# Fitting a nanobody to the helices of a RidA family protein

How does a binder grip a surface where small nonpolar patches sit among charges of both signs? That is the problem on this mostly helical face of a bacterial RidA family protein. Covering hydrocarbon is generally favorable, but taking water away from a nearby charge carries a cost.

The target sequence is: MKSIVEIAAAPAAIGPYSRAVRYGDLLFVSGTIGMDPKTGELVGAGIEAQAVQTLENLKVIVEAAGMGFQNVLKSTVFLRDMNDFAKFNEIYARYFPSEPPARETVQVARLPRDAAIEISVICGA

The starting nanobody is: QLQLVESGGGLVQAGGSMRLSCAASRNVRTLYIGWHRQAPGKQRELVAKILGSIPDYADSVKGRFTISRDNTKNTVYLQMNSLKVEDTAVYYCAASESVSEWDYWGQGTQVTVSS

Backbone model:
């Protein structure tokens, strides 16, 4: 039975999607971009700033569900520019220092807000 | 274009605690922020850094020092517990926009640990 995760420190979704959905021991987290939680704007133009903020935003959502990044089973990464792959990996590795989740990374034509990166995750307890 | 100002240093007895603050002149939430120290006659060394919420520590301070941040105040903290005489140094706050070099530095704050 699925249930919608209430994220106490974050506003309700504004569109036709949930920030995260729980089903049993699984958590499905919507694609997330590097928006500053206070201003609602992208944190900068480059992959470094946006990757950090995207991962921090995901961390908040996952922790609101009572889990941590150690519970991430799969991450799906969308990059605007595959030339950012090495810079992204360096940052990503700090958030997944051991036993990293399964991952796929693809380049896309365009992301919401012209973001440099979008990440979704599936977690399990 | 980014100013960093350290505070909180001073004299403390061995075994004591002290918290340093690094106030940034603008939002630094996505930058590497690091605490470095330079003891008399030694080279400056990185003791702790933080990227987002993810900290990293030099072996010499693990378990005793905690780096944290308050993005609402644009401030990074270094909580120093179980201080040793060997921790005596000038402590510098630094920030980096890239992984290869520290671009911005504060003026430093003295920490003196007495036996």
């Amino acid at each position: 039975m699925k249930s919608i995760v209430e994220i106490a420190a974050a506003p309700a979704a504004i569109g036709p999607y949930s920030r995260a959905v729980r089903y049993g021991d699984l958590l499905f987290v919507s694609g997330t971009i590097g928006m500053d939680p206070k201003t609602g704007e992208l944190v900068g133009a480059g992959i470094e700033a946006q990757a950090v903020q995207t991962l921090e935003n995901l961390k908040v959502i996952v922790e609101a569900a009572g889990m941590g990044f150690q519970n991430v089973l799969k991450s799906t990464v969308f990059l605007r520019d595959m030339n950012d792959f090495a810079k992204f990996n360096e940052i990503y590795a700090r958030y997944f220092p051991s036993e990293p989740p399964a991952r796929e990374t693809v380049q896309v034509a365009r992301l919401p807000r012209d973001a440099a990166i979008e990440i979704s995750v599936i977690c399990g307890a | 274009q980014l100013q960093l100002v350290e505070s909180g240093g001073g004299l403390v007895q061995a075994g004591g605690s002290m918290r340093l603050s690094c106030a940034a002149s603008r939002n630094v939430r996505t930058l590497y922020i690091g605490w470095h120290r330079q003891a008399p006659g030694k080279q400056r060394e990185l003791v702790a850094k933080i990227l987002g919420s993810i900290p990293d520590y030099a072996d010499s301070v693990k378990g005793r020092f905690t780096i944290s941040r308050d993005n609402t105040k644009n401030t990074v903290y270094l909580q120093m517990n179980s201080l040793k005489v060997e921790d005596t140094a000038v402590y510098y706050c630094a920030a980096s926009e890239s992984v290869s070099e520290w671009d911005y530095w504060g003026q430093g704050t003295q920490v003196t640990v007495s036996s």

All structures and changes in binding here are computed predictions, not lab measurements. Numbering runs sequentially along each chain and follows no antibody scheme.

At the start, the binder's CDR1 loop meets target Asp36, Val43, Ala49 and Val52. CDR2 meets target Val52, Glu56, Lys59, Ile91, Arg94 and Tyr95, while CDR3 rests on target Glu90. Each variant edits the baseline, meaning the best nanobody so far, and is compared with it.

## CDR2 and its charged neighbors

Binder Ser53 hydrogen-bonds to target Glu56 and Lys59, with a backbone bond to Glu56 as well. Is it correct to say that Ser53Glu outperforms the baseline? No, it is predicted to underperform, and the complex has no reliable structure. Glutamate might suit Lys59, but it is probably too long for serine's bonding geometry, and it shares the charge of Glu56.

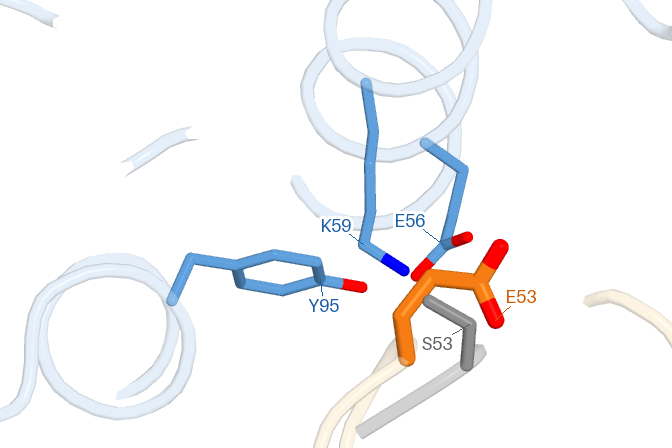
Ser53Glu is overlaid on the baseline pose, with the old side chain gray, the new one orange, and target Glu56, Lys59 and Tyr95 blue. Only one of the repeated predictions is pictured each time, with dashes for its possible hydrogen bonds; a bond that most other predictions lack is treated as absent in the text.

Binder Asp56 only grazes target Arg94. True or false: would Asp56Gln cost some binding? True, predicted binding falls, and the nanobody's placement becomes uncertain. Opposite charges attract even without close packing, so neutral glutamine may give up a useful pull toward the arginine.

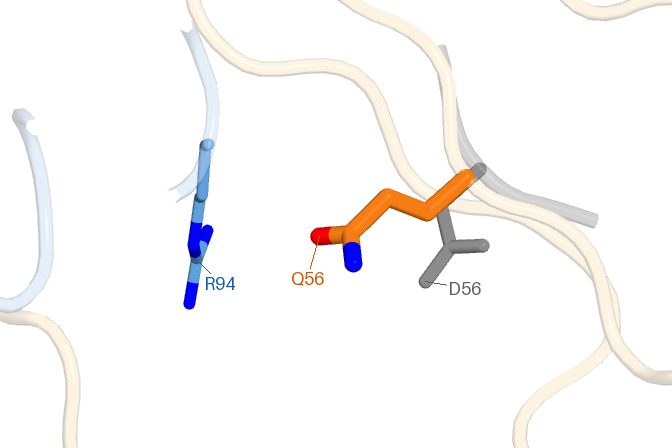
Asp56Gln is shown beside target Arg94.

## CDR1 and CDR2 together

In CDR1, Arg29 forms a salt bridge with Asp36 in a target loop, while binder Ser53 bonds to target Glu56 and Lys59. Is Arg29Ile/Ser53Trp likely to gain or lose affinity? It is expected to lose affinity, and no dependable binding arrangement emerges. Isoleucine cannot form the salt bridge, and bulky tryptophan is unlikely to reproduce serine's bonds. Either edit could be responsible.

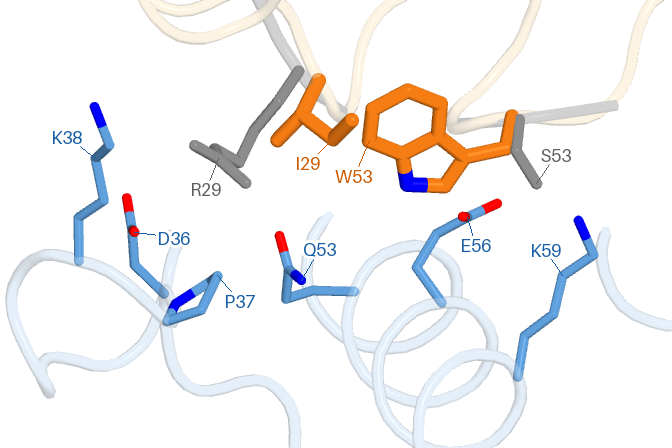
Arg29Ile/Ser53Trp is overlaid on the baseline pose near target Asp36, Glu56 and Lys59.

Arg29Glu/Asp56Trp replaces both the salt-bridge partner of target Asp36 and the aspartate that brushes target Arg94. Does it outperform the baseline? No, modelled binding is weaker, and the new contacts cannot be trusted. Glutamate may repel Asp36, while tryptophan removes a negative charge near Arg94, but the two effects cannot be separated.

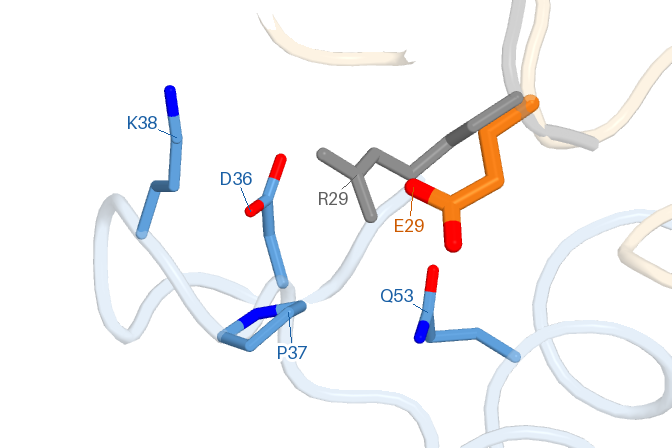
Arg29Glu is overlaid on the baseline pose near target Asp36, Pro37 and Lys38.

Arg29Leu/Lys49Arg also replaces the partner of target Asp36, along with a CDR2 lysine that lies close to the like-charged target Arg94. Is it true that this costs binding? No, the variant is predicted to gain binding, and both edits enter the baseline.

Binder Leu29 lightly touches Val52, Gln53 and Glu56 on a target helix. Binder Arg49 still sits near target Arg94, and binder Thr30 loses its contact with target Val43. The salt bridge appears dispensable, but these modest contacts do not explain the gain, and neither edit can take the credit alone.

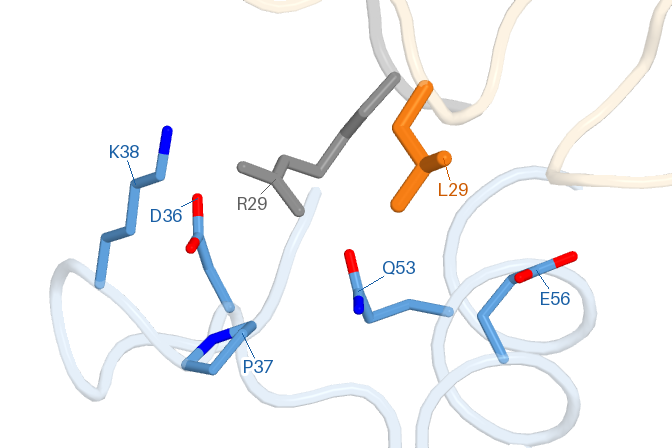
Arg29Leu is shown with target Asp36, Gln53 and Glu56.

Binder Leu51 rests against target Val52 and Arg94, and binder Ser53 keeps its bonds to target Glu56 and Lys59. Should Leu51Val/Ser53Arg gain or lose affinity? The prediction is a large loss, with no settled placement on the target. Valine may be too short to span leucine's contacts, while arginine may crowd the serine site and repel Lys59.

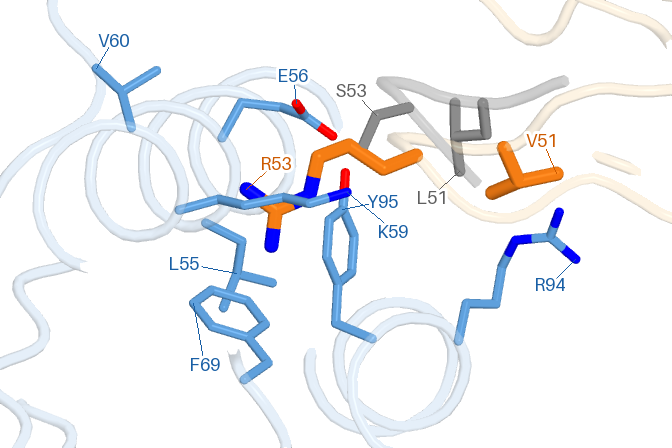
Leu51Val/Ser53Arg is overlaid on the baseline pose near target Glu56, Lys59, Arg94 and Tyr95.

## CDR3 and CDR1 along the helices

In the current baseline, Val99 of CDR3 makes only glancing contact with target Glu90. Is it correct to say that Val99Tyr binds better? Yes, it is predicted to outperform the baseline, and the edit is carried forward. Tyr99 lies against target Glu48 and Ile91. Its ring probably reaches helical surface that valine cannot, and its hydroxyl suits polar surroundings.

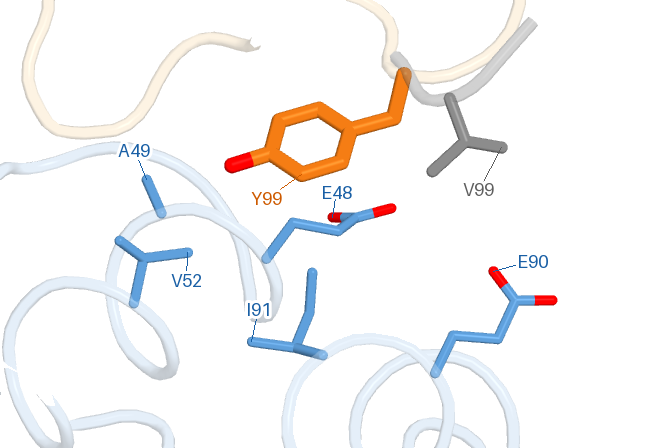
Val99Tyr is shown with target Glu48, Glu90 and Ile91.

Thr30 in CDR1 sits against target Ala49 and Val52. True or false: would Thr30Val weaken binding? False, computed binding improves, and Val30 joins the baseline. It keeps both contacts and adds target Gln53, although binder Tyr99 loses its contact with target Ile91. Valine has nearly the shape of threonine, with a methyl replacing the hydroxyl, which likely suits this nonpolar patch.

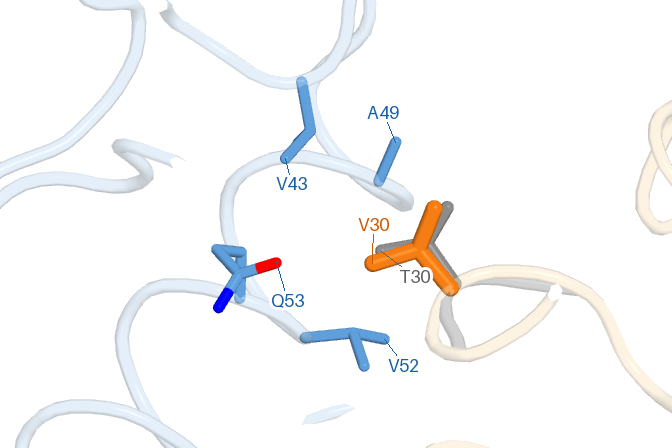
Thr30Val is shown with target Val43, Ala49, Val52 and Gln53.

Binder Tyr99 now leans on target Glu48. With Val30 in place, is the reversal Tyr99Val likely to gain or lose affinity? It is expected to lose a great deal. Valine settles against target Glu90, and binder Leu29 loses its packing against target Glu56. This suggests that tyrosine's value does not depend on touching target Ile91.

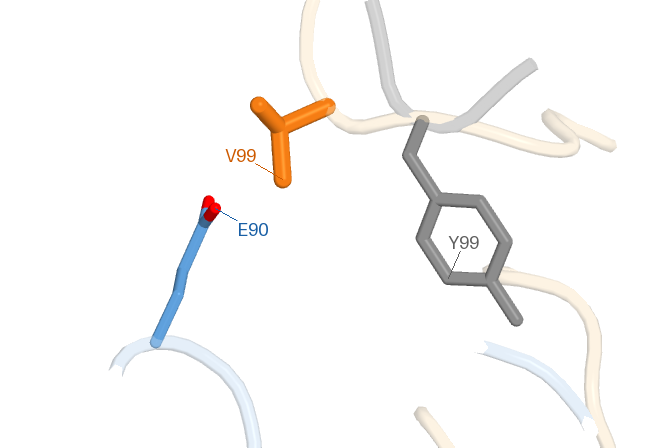
Tyr99Val is shown near target Glu90, with the baseline laid onto the variant's pose.

## The middle of CDR1

Binder Val30 covers target Ala49, Val52 and Gln53, while binder Tyr32 lies against target Arg94. Does Val30Met/Tyr32Gln outperform the baseline? No, its predicted binding is far weaker.

Met30 keeps the same three partners, and Gln32 hydrogen-bonds to Arg94. Binder Arg49 gains packing against Arg94, and binder Ser98 gains a backbone hydrogen bond to target Lys87, but binder Leu29 loses target Glu56. The added contacts may not make up for the missing aromatic ring, though methionine could also contribute to the loss.

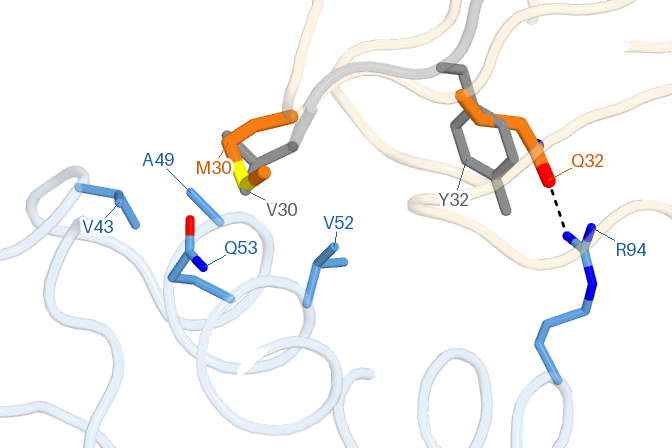
Val30Met/Tyr32Gln is shown with target Ala49, Val52, Gln53 and Arg94.

Tyr32Ser changes only the residue whose ring meets target Arg94. Is it true that this costs binding? Yes, and the modelled loss is large. Ser32 makes no consistent target contact, and binder Leu29 again loses target Glu56, although binder Tyr99 regains target Ile91. A hydroxyl alone seems insufficient, probably because arginine's flat, charged end pairs well with an aromatic face.

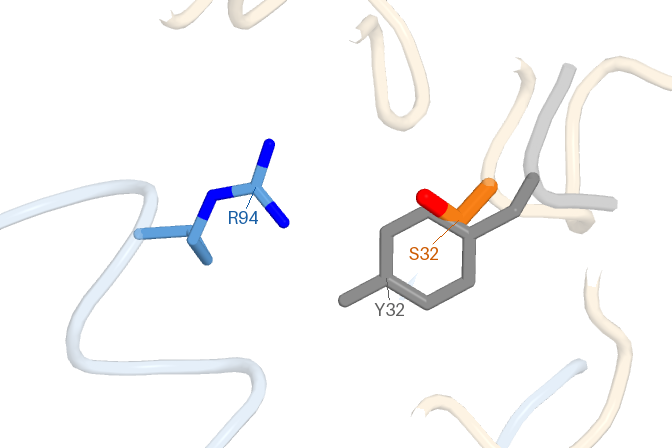
Tyr32Ser is shown beside target Arg94.

Val30Leu adds one carbon to the side chain facing target Ala49, Val52 and Gln53. Is affinity likely to rise or fall? It is predicted to fall sharply, leaving no credible bound structure. Leucine branches farther from the backbone than valine or threonine, so it may fit poorly here. Since flexible methionine can keep these contacts, shape probably matters alongside size.

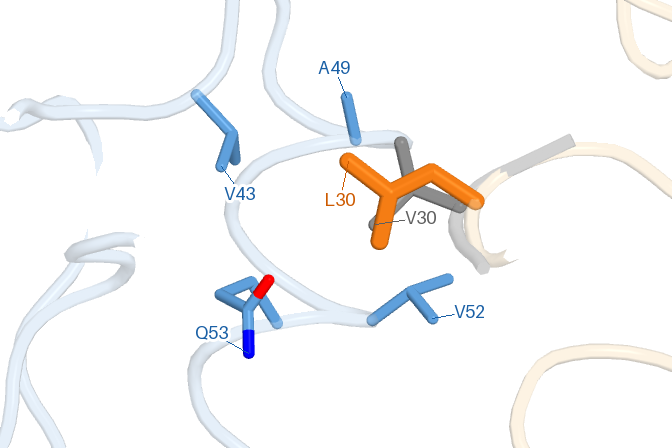
Val30Leu is shown with target Val43, Ala49, Val52 and Gln53.

## Around CDR3 and the CDR2 turn

Tyr99Lys puts a positive charge in place of the ring that rests on target Glu48. Is it correct to say that this variant outperforms the baseline? No, it is computed to bind less well. Lys99 forms a salt bridge with target Glu90 instead, and binder Tyr32 loses its hold on target Arg94. The ion pair apparently does not repay the lost packing.

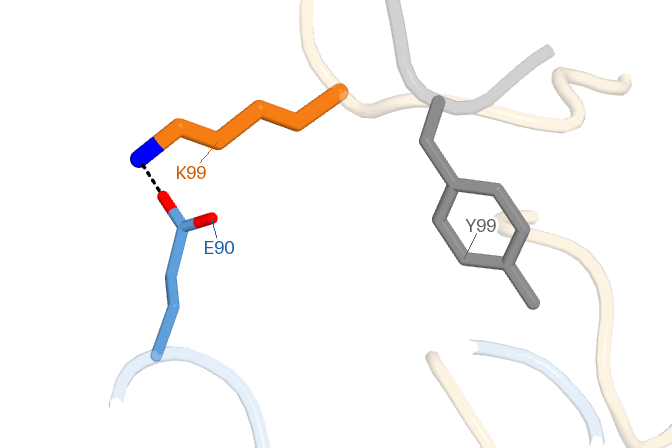
Tyr99Lys is shown near target Glu90, with the baseline laid onto the variant's pose.

Binder Arg49 sits near the positive charge of target Arg94, and binder Gly52 skims target Val52, Glu56 and Tyr95. True or false: would Arg49Trp/Gly52Tyr cost binding? True, predicted binding drops steeply, and the binder cannot be placed with confidence. Any relief from charge repulsion may be outweighed by crowding, especially where glycine leaves little room, but neither edit is tested alone.

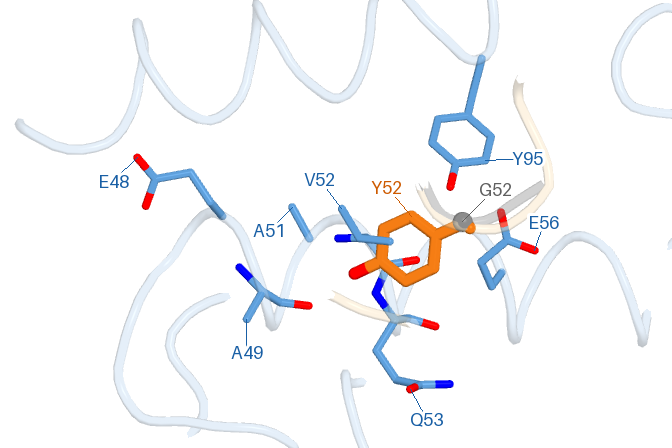
Gly52Tyr is overlaid on the baseline pose near target Val52, Glu56 and Tyr95.

Tyr32Lys/Ser53Arg replaces the ring against target Arg94 and the serine bonded to target Glu56 and Lys59. Should it gain or lose affinity? A large loss is expected, with no trustworthy contacts to inspect. Each edit brings a positive charge toward a positive target residue, so repulsion may compound the loss of the ring and the small hydroxyl.

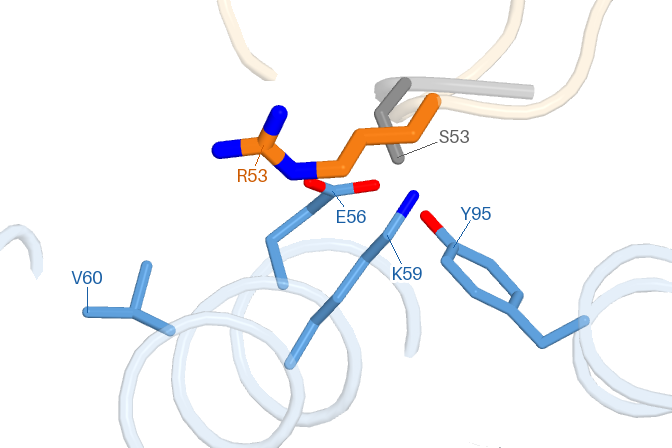
Ser53Arg is overlaid on the baseline pose near target Glu56, Lys59 and Tyr95.

Tyr99Asp trades the ring on target Glu48 for a short acid. Does it outperform the baseline? No, it is predicted to underperform. Asp99 ends up near target Glu90, where the like charges probably repel. Valine and lysine also fall short here, so the missing ring is the likeliest common cause.

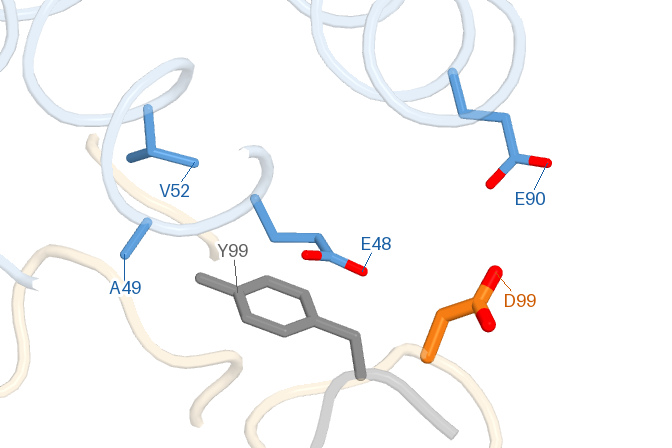
Tyr99Asp is shown with target Glu48, Ala49, Val52 and Glu90.

## The whole interface

The best design carries Arg29Leu/Thr30Val/Lys49Arg/Val99Tyr. It is predicted to bind far better than the start, and its interface is modelled with confidence.

Its sequence is: QLQLVESGGGLVQAGGSMRLSCAASRNVLVLYIGWHRQAPGKQRELVARILGSIPDYADSVKGRFTISRDNTKNTVYLQMNSLKVEDTAVYYCAASESYSEWDYWGQGTQVTVSS

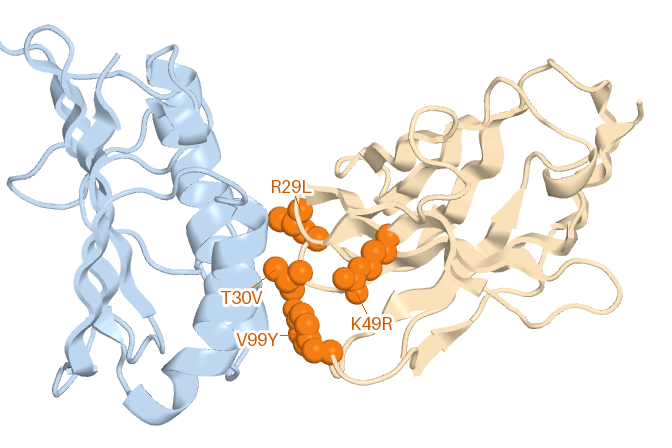
The final complex shows the target in pale blue and the binder in pale orange, with side chains that differ from the start as orange spheres.

The predictions favor a compact, nonpolar valine at binder position 30 against target Ala49, Val52 and Gln53. They also favor tyrosines at binder positions 32 and 99, against target Arg94 and Glu48 respectively. In CDR2, they prefer a small hydrogen-bonding serine at 53 for target Glu56 and Lys59, and an acid at 56 near target Arg94. Single edits support each of these preferences.

The evidence for binder Leu29, Arg49, Leu51 and Gly52 is less direct, because they change only in paired edits. Binder Leu51 and the untested Ile54 supply nonpolar packing across target Val52, Arg94 and Tyr95, and Ile54 adds a backbone hydrogen bond to Arg94.

On the binder, the predictions argue against longer side chains at 30, bulk at 52 and 53, and removing either tyrosine ring. New charges at 53 and 99 also fare poorly, even when a salt bridge forms. For all the charge on this surface, the modelled interface favors close packing and well-placed hydrogen bonds.